Mutating a nanobody against a Rhodococcus rhodanese-like protein

The target was a rhodanese-like domain-containing protein from Rhodococcus, possibly a single domain of it.

Target sequence: MVELNSGSSVAPEVAHQVVSDGGMLIDVRRVATREEAGVINGAISVLKPDVTIRFGSGGDLEHAARDRPIVVFCTSEGGSGPVVEQLAAMGFTPVVHVSGGYPAWRGAGLDPLPESATGSWS

Starting nanobody, numbered sequentially rather than by an antibody scheme: QVQLQESGGGLVQAGGSLRLSCAASGSIDSMKIVGWYRQAPGKQREFVAISMRRFTILAGSVKGRFTISRDNAKNTVYLQMNSLEPEDTAVYYCNVRQNKENYWGQGTQVTVSA

Backbone model:
């Protein structure tokens, strides 16, 4: 049993297991980056400027459960860190992000995420 | 439907320990994510700890003092609380997620006196 702290970065293998166990995976890379580098099937794309709008009142993610674990990734930890802080400020907890970002996730050779791990849940 | 019943709360002096239990019953398929949250008077409910199949995640404020565990054969979740501080005073709620459903217990009071 591995112990993690909310707000921290975690290895891609750990992030994969959090999502596989019922966490939500959020891709905050720009559209061009996703088109060039590829995506993680099962991740919900949320542009960084849109976090407040998407999760706020009237947004399509407004009803995402505040207590569902969230994994955020960008190309690097520098990109995902501010989003982790922003989601925590909006009441989401626990929230972690991927150490080494998308390149590390891709390089880890991880199995596809189960379908049960996708989508926003209330 | 899943029903959750917390127990083990009470009054304890600072530095002391308590162990909370949460028994789950009803239509249990799989307890994929189980956890503990707490709410002090006049404050928002805050995250304490969750347990997943291979991982636990703890709030920074309880790291090193609290341990979450589970007994899947008994459908029971535990929170071992050591080195308790007055700031830990709150109602503690058990939480279980399964099949995209989210269930909460009624809560158990923990009071830590100076």

All structures and outcomes described here are computed predictions, and none has been checked by experiment.

The first candidate changed Arg54 to Tyr in the nanobody's CDR2, and computed binding stayed about level. Both residues made the same backbone hydrogen bond with the target's Val2. That bond needs no particular side chain, which probably explains the tolerance. The starting design remained the running best.

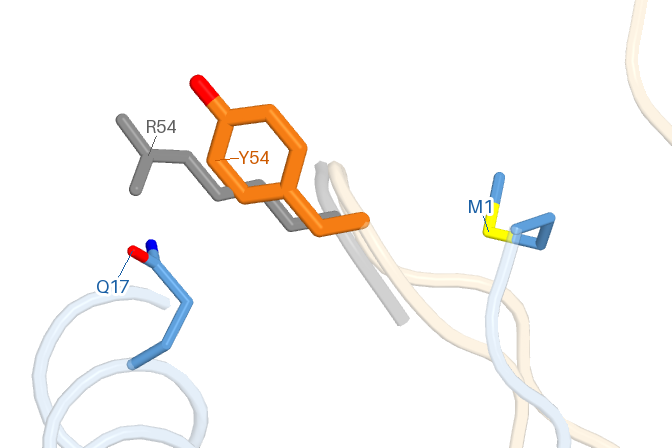
Arg54 to Tyr near Met1 and Gln17, with the old side chain gray, the new one orange and target residues blue. Only one of the repeated predictions is pictured each time, with dashes for its possible hydrogen bonds; the description keeps to bonds found in a majority of the models.

Leu58 to Gln, also in CDR2, was predicted to bind more tightly. Like leucine, glutamine lay against the target's Glu3 and paired through its backbone with Leu4 and Ser6, but it added a hydrogen bond to Asn5. An amide seems to suit these polar neighbors, even though the nanobody's Asn102 lost its bond to the target's Asp67. This candidate became the running best.

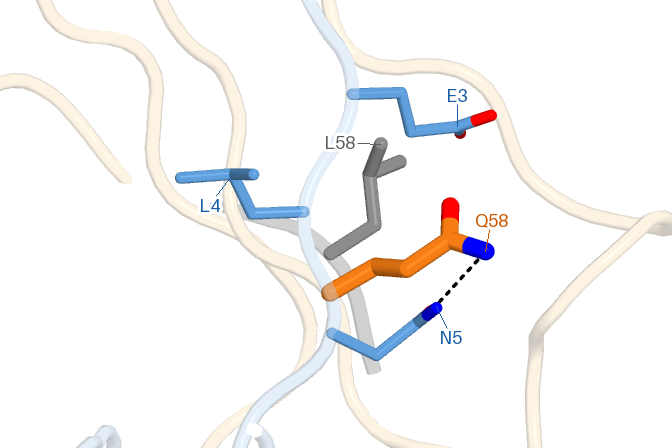
Leu58 to Gln beside the target's Glu3, Leu4 and Asn5.

With Lys100 to Glu in CDR3, computed binding went down. Glutamate still touched the target's Trp121 but no longer Ser116, and the nanobody's Gln58 lost contact with Glu3. Although the nanobody's Arg97 and Asn102 regained bonds to Asp67, a negative charge may fit poorly near the target's Glu115. Lysine stayed.

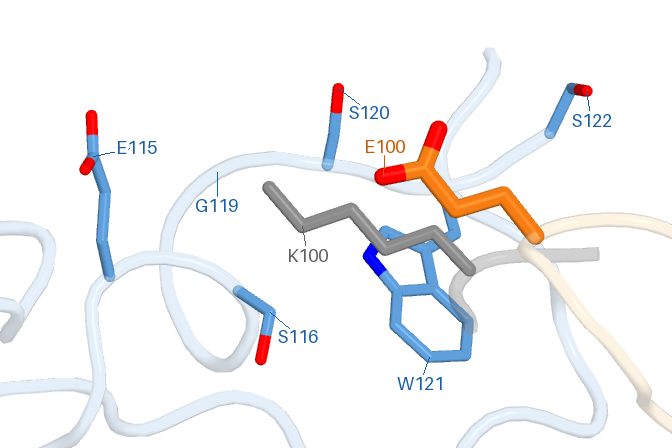
Lys100 to Glu near the target's Glu115, Ser116 and Trp121.

Thr56 to Lys in CDR2 was expected to hurt badly. Threonine had rested on the target's Met1 and formed backbone hydrogen bonds with Val2 and Leu4, as neighboring strands do in a sheet. With lysine, the complex could not be modelled reliably. A long, charged side chain may disturb that pairing, and the mutation was dropped.

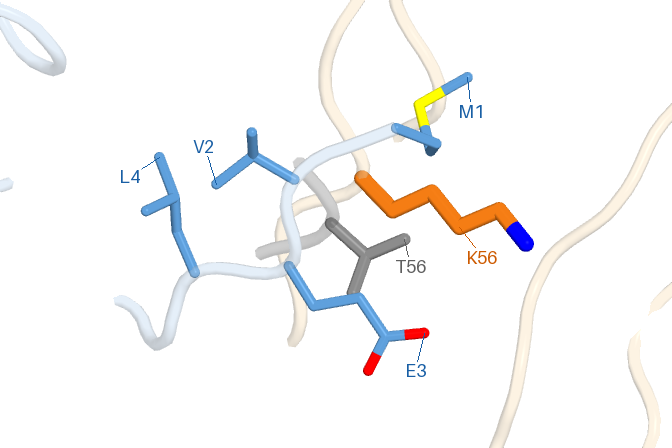
Thr56 to Lys alongside the target's Met1 through Leu4.

Changing Arg97 to Leu in CDR3 sent computed binding sharply down. Arginine had lain against the target's Arg68 despite their like charges, yet replacing it left no dependable binding arrangement. In the starting design it had also formed a salt bridge with the target's Asp67, so leucine perhaps lacked the reach and charge this patch needs. Arginine was retained.

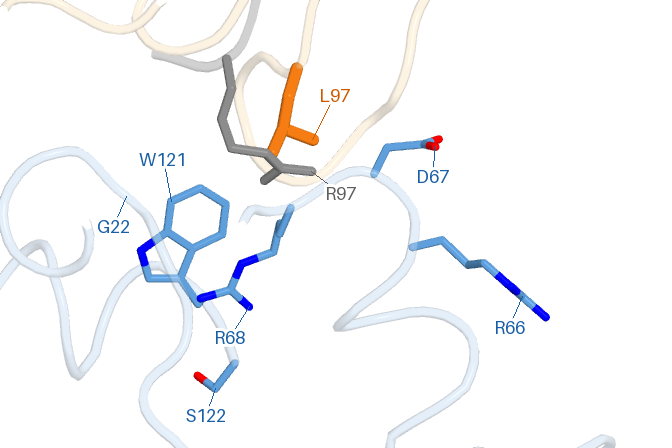
Arg97 to Leu near the target's Asp67, Arg68 and Trp121.

The candidate carrying Phe55 to Val in CDR2 was predicted to bind much more tightly. The ring had spread over the target's Val2, Leu4, Val14 and Gln17, whereas valine settled against Leu4 and the helix residue Val18. The nanobody's Gln58 also lost its contact with Glu3. A compact, strand-favoring side chain may fit between the target's strand and helix better than a ring that touches more residues. Val55 joined Gln58 in the running best.

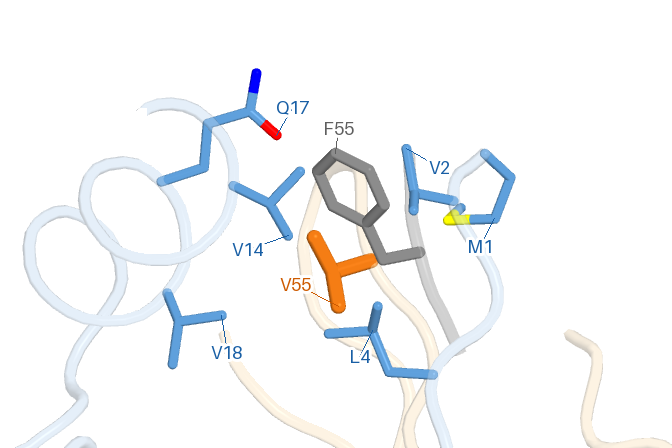
Phe55 to Val among the target's Val2, Leu4, Val14, Gln17 and Val18.

Ile57 to Leu in CDR2 was expected to hurt severely. Isoleucine had nestled against the target's Leu4, Ser6 and Pro94, while leucine yielded no trustworthy model of the complex. The two are equal in size but branch at different carbons, suggesting that shape matters here. The running best was unchanged.

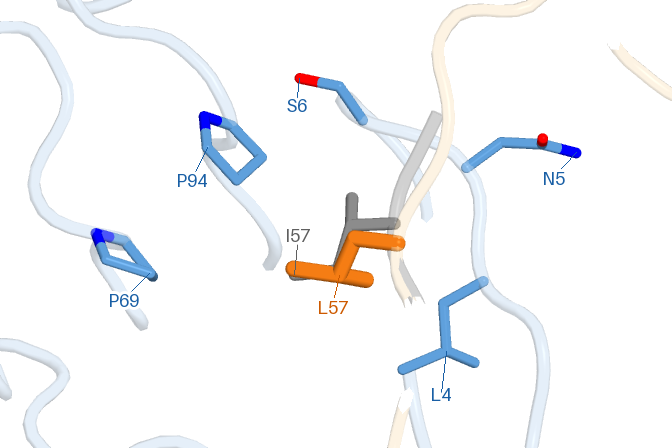
Ile57 to Leu near the target's Leu4, Ser6 and Pro94.

Computed binding went down when the mutation was Ser51 to Leu in CDR2. Serine had only grazed the target's Met1, and leucine made no lasting contact with the target. The contacts do little to explain the decline, though extra bulk might have disturbed the loop. Serine stayed.

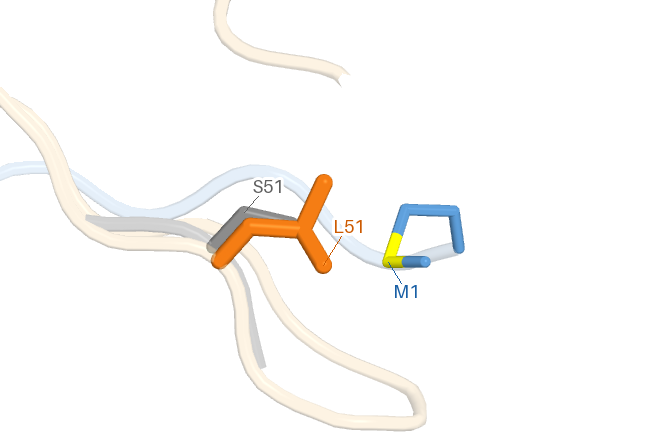
Ser51 to Leu near the target's Met1.

Arg53 to Tyr in CDR2 gave a candidate predicted to bind far more weakly. Both side chains leaned on the target's Asp21, and tyrosine added a backbone hydrogen bond to it, but the nanobody's Gln58 lost its bond to Asn5. Removing a positive charge beside the aspartate may have contributed, although Arg53 had shown no salt bridge. The mutation was set aside.

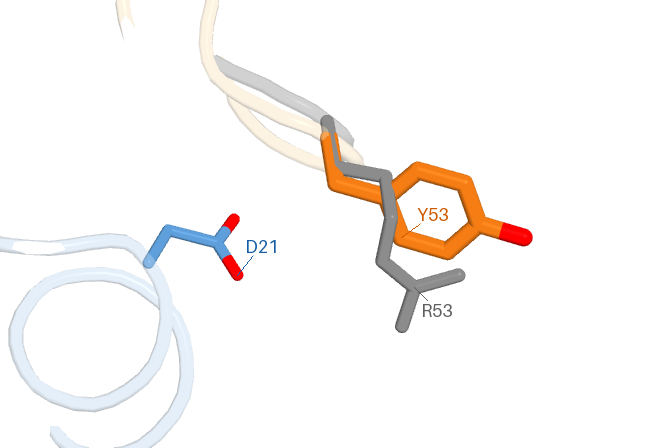
Arg53 to Tyr beside the target's Asp21.

Thr56 to Ser left computed binding essentially unchanged. Serine preserved the contact with the target's Met1 and the backbone bonds to Val2 and Leu4. Taken with the lysine result, this suggested that a small, neutral side chain is enough here and that threonine's methyl group adds little. The running best kept threonine.

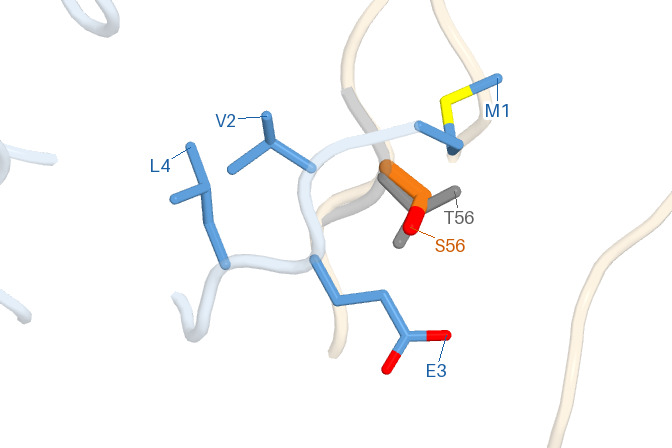
Thr56 to Ser alongside the target's Met1 through Leu4.

For Ile57 to Met, computed binding went down steeply. Methionine still touched the target's Leu4 and Pro94, but traded Ser6 for Val18. Like leucine, it lacks isoleucine's branch next to the backbone, which may help hold this strand in shape. It was not carried forward.

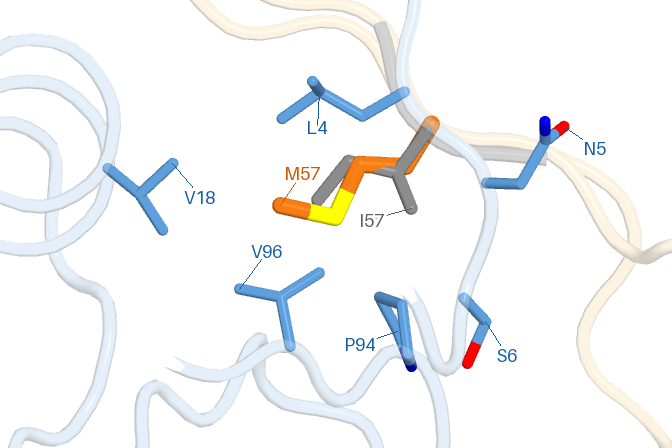
Ile57 to Met among the target's Leu4, Ser6, Val18 and Pro94.

Arg53 to Met was expected to hurt, though by less than tyrosine had. Methionine lay against the target's Asp21 just as arginine did, so the contacts alone did not explain the loss. Both replacements were uncharged, consistent with a preference for positive charge near this acidic residue. Arg53 remained.

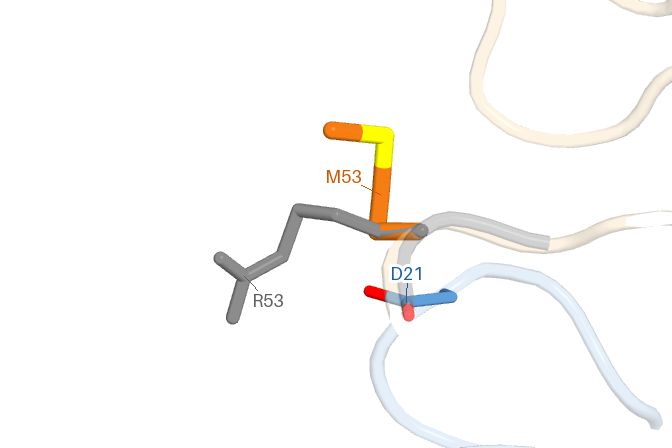
Arg53 to Met beside the target's Asp21.

With Val55 to Trp, the nanobody was predicted to bind much more weakly. Valine's fit against the target's Leu4 and Val18 gave way to a complex that could not be placed with confidence. Both aromatic residues had now fared far worse than valine, pointing to limited room at this site. Valine was kept.

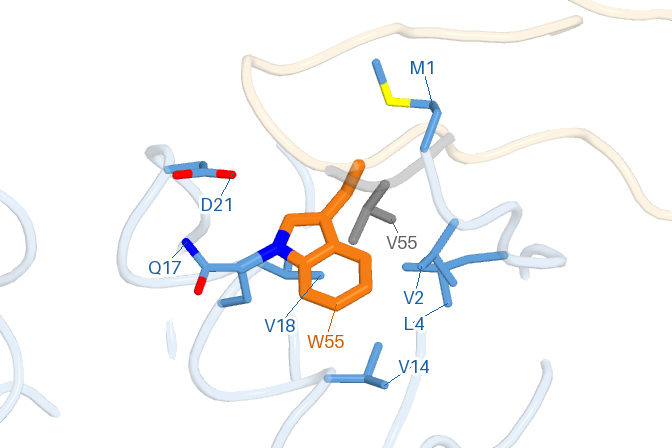
Val55 to Trp near the target's Leu4, Val14, Gln17 and Val18.

Asn102 to Ser in CDR3 made computed binding go up. Asparagine had no persistent target contact in the running best, whereas serine hydrogen-bonded to the target's Asp67, as did the nanobody's Asn95. In the framework, Tyr37 gained a bond to the backbone of the target's Thr93, and Phe47 reached Ser6. The nanobody's Arg97 lost contact with Trp121. The smaller side chain may have let this whole face seat better, and Ser102 entered the running best.

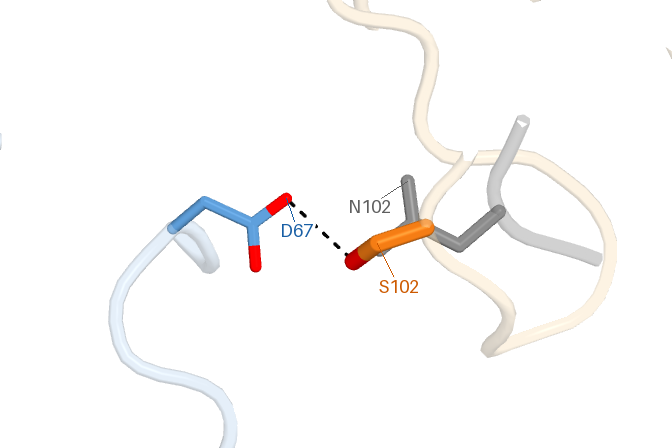
Asn102 to Ser beside the target's Asp67.

Asn95 to Asp, at the base of CDR3, was expected to hurt greatly. The hydrogen bond to the target's Asp67 disappeared, and aspartate found no stable partner on the target. The nanobody's Tyr37 lost contact with Asp67, while its Arg97 lost both a salt bridge to Asp67 and contact with Arg68. Repulsion between the aspartates was the likely cause. Asparagine stayed.

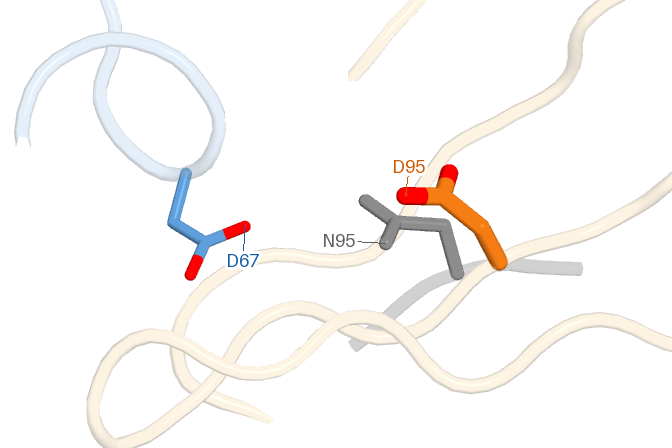
Asn95 to Asp near the target's Asp67.

Asn95 to His was predicted to bind about as tightly as the running best. Histidine kept the hydrogen bond to the target's Asp67 and also pressed against it, while the nanobody's Tyr37 and Trp104 lost their contacts there. The position appeared to accept either hydrogen-bond donor, and the running best retained asparagine.

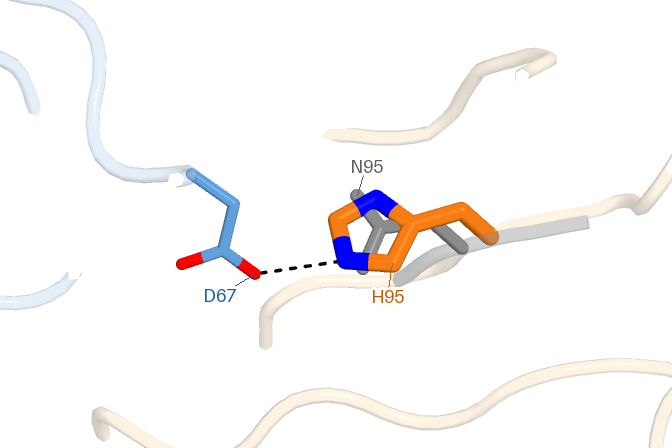
Asn95 to His near the target's Asp67.

After Ile57 to Val, computed binding went far down. Valine still touched the target's Leu4, Ser6 and Pro94 and added Asn5, so the contacts offered no clear reason. It shares isoleucine's branching but is a carbon shorter. Together with leucine and methionine, this suggested that both length and branching matter. Isoleucine was kept.

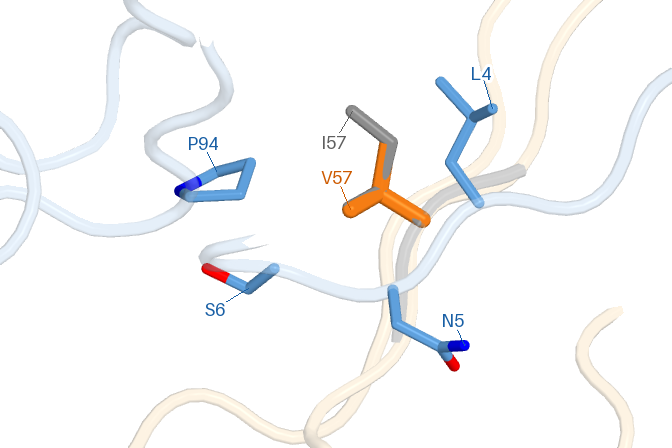
Ile57 to Val among the target's Leu4, Asn5, Ser6 and Pro94.

The best design overall combined Leu58 to Gln, Phe55 to Val and Asn102 to Ser. It was predicted to bind much more tightly than the starting nanobody, through a confidently modelled interface.

Final sequence: QVQLQESGGGLVQAGGSLRLSCAASGSIDSMKIVGWYRQAPGKQREFVAISMRRVTIQAGSVKGRFTISRDNAKNTVYLQMNSLEPEDTAVYYCNVRQNKESYWGQGTQVTVSA

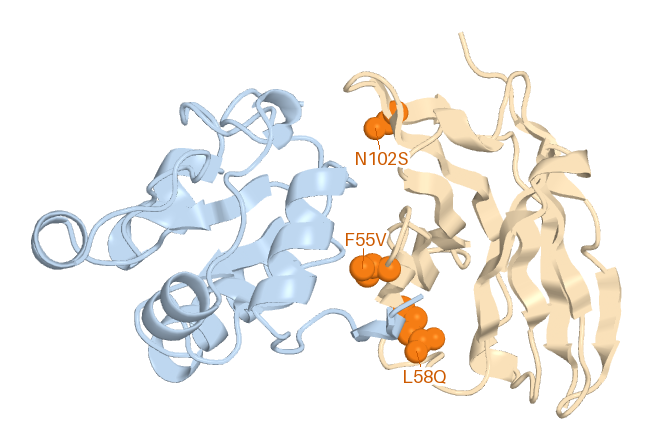
The final complex, with the target pale blue, the nanobody pale orange and the side chains that differ from the start as orange spheres.

Against this target, the predictions favor a CDR2 whose backbone at positions 54, 56 and 58 pairs with the target's Val2, Leu4 and Ser6. Along that stretch they favor compact valine at 55 against the target's Leu4 and Val18, threonine or serine at 56, isoleucine specifically at 57 against Leu4 and Pro94, and glutamine at 58 to bond with Asn5. The nanobody's Ile33, Phe47, Ile50 and Met52, none of them varied, add hydrophobic contact around the target's Pro69 and Pro94.

The target's acidic residues appear to want positive charges and hydrogen-bond donors from the nanobody: arginine at 53 beside Asp21, and arginine at 97, asparagine or histidine at 95 and serine at 102 around Asp67. The predictions disfavor acidic residues at nanobody positions 95 and 100, uncharged replacements for Arg53 and Arg97, aromatic rings at 55, lysine at 56, leucine at 51, and even conservative substitutions for Ile57.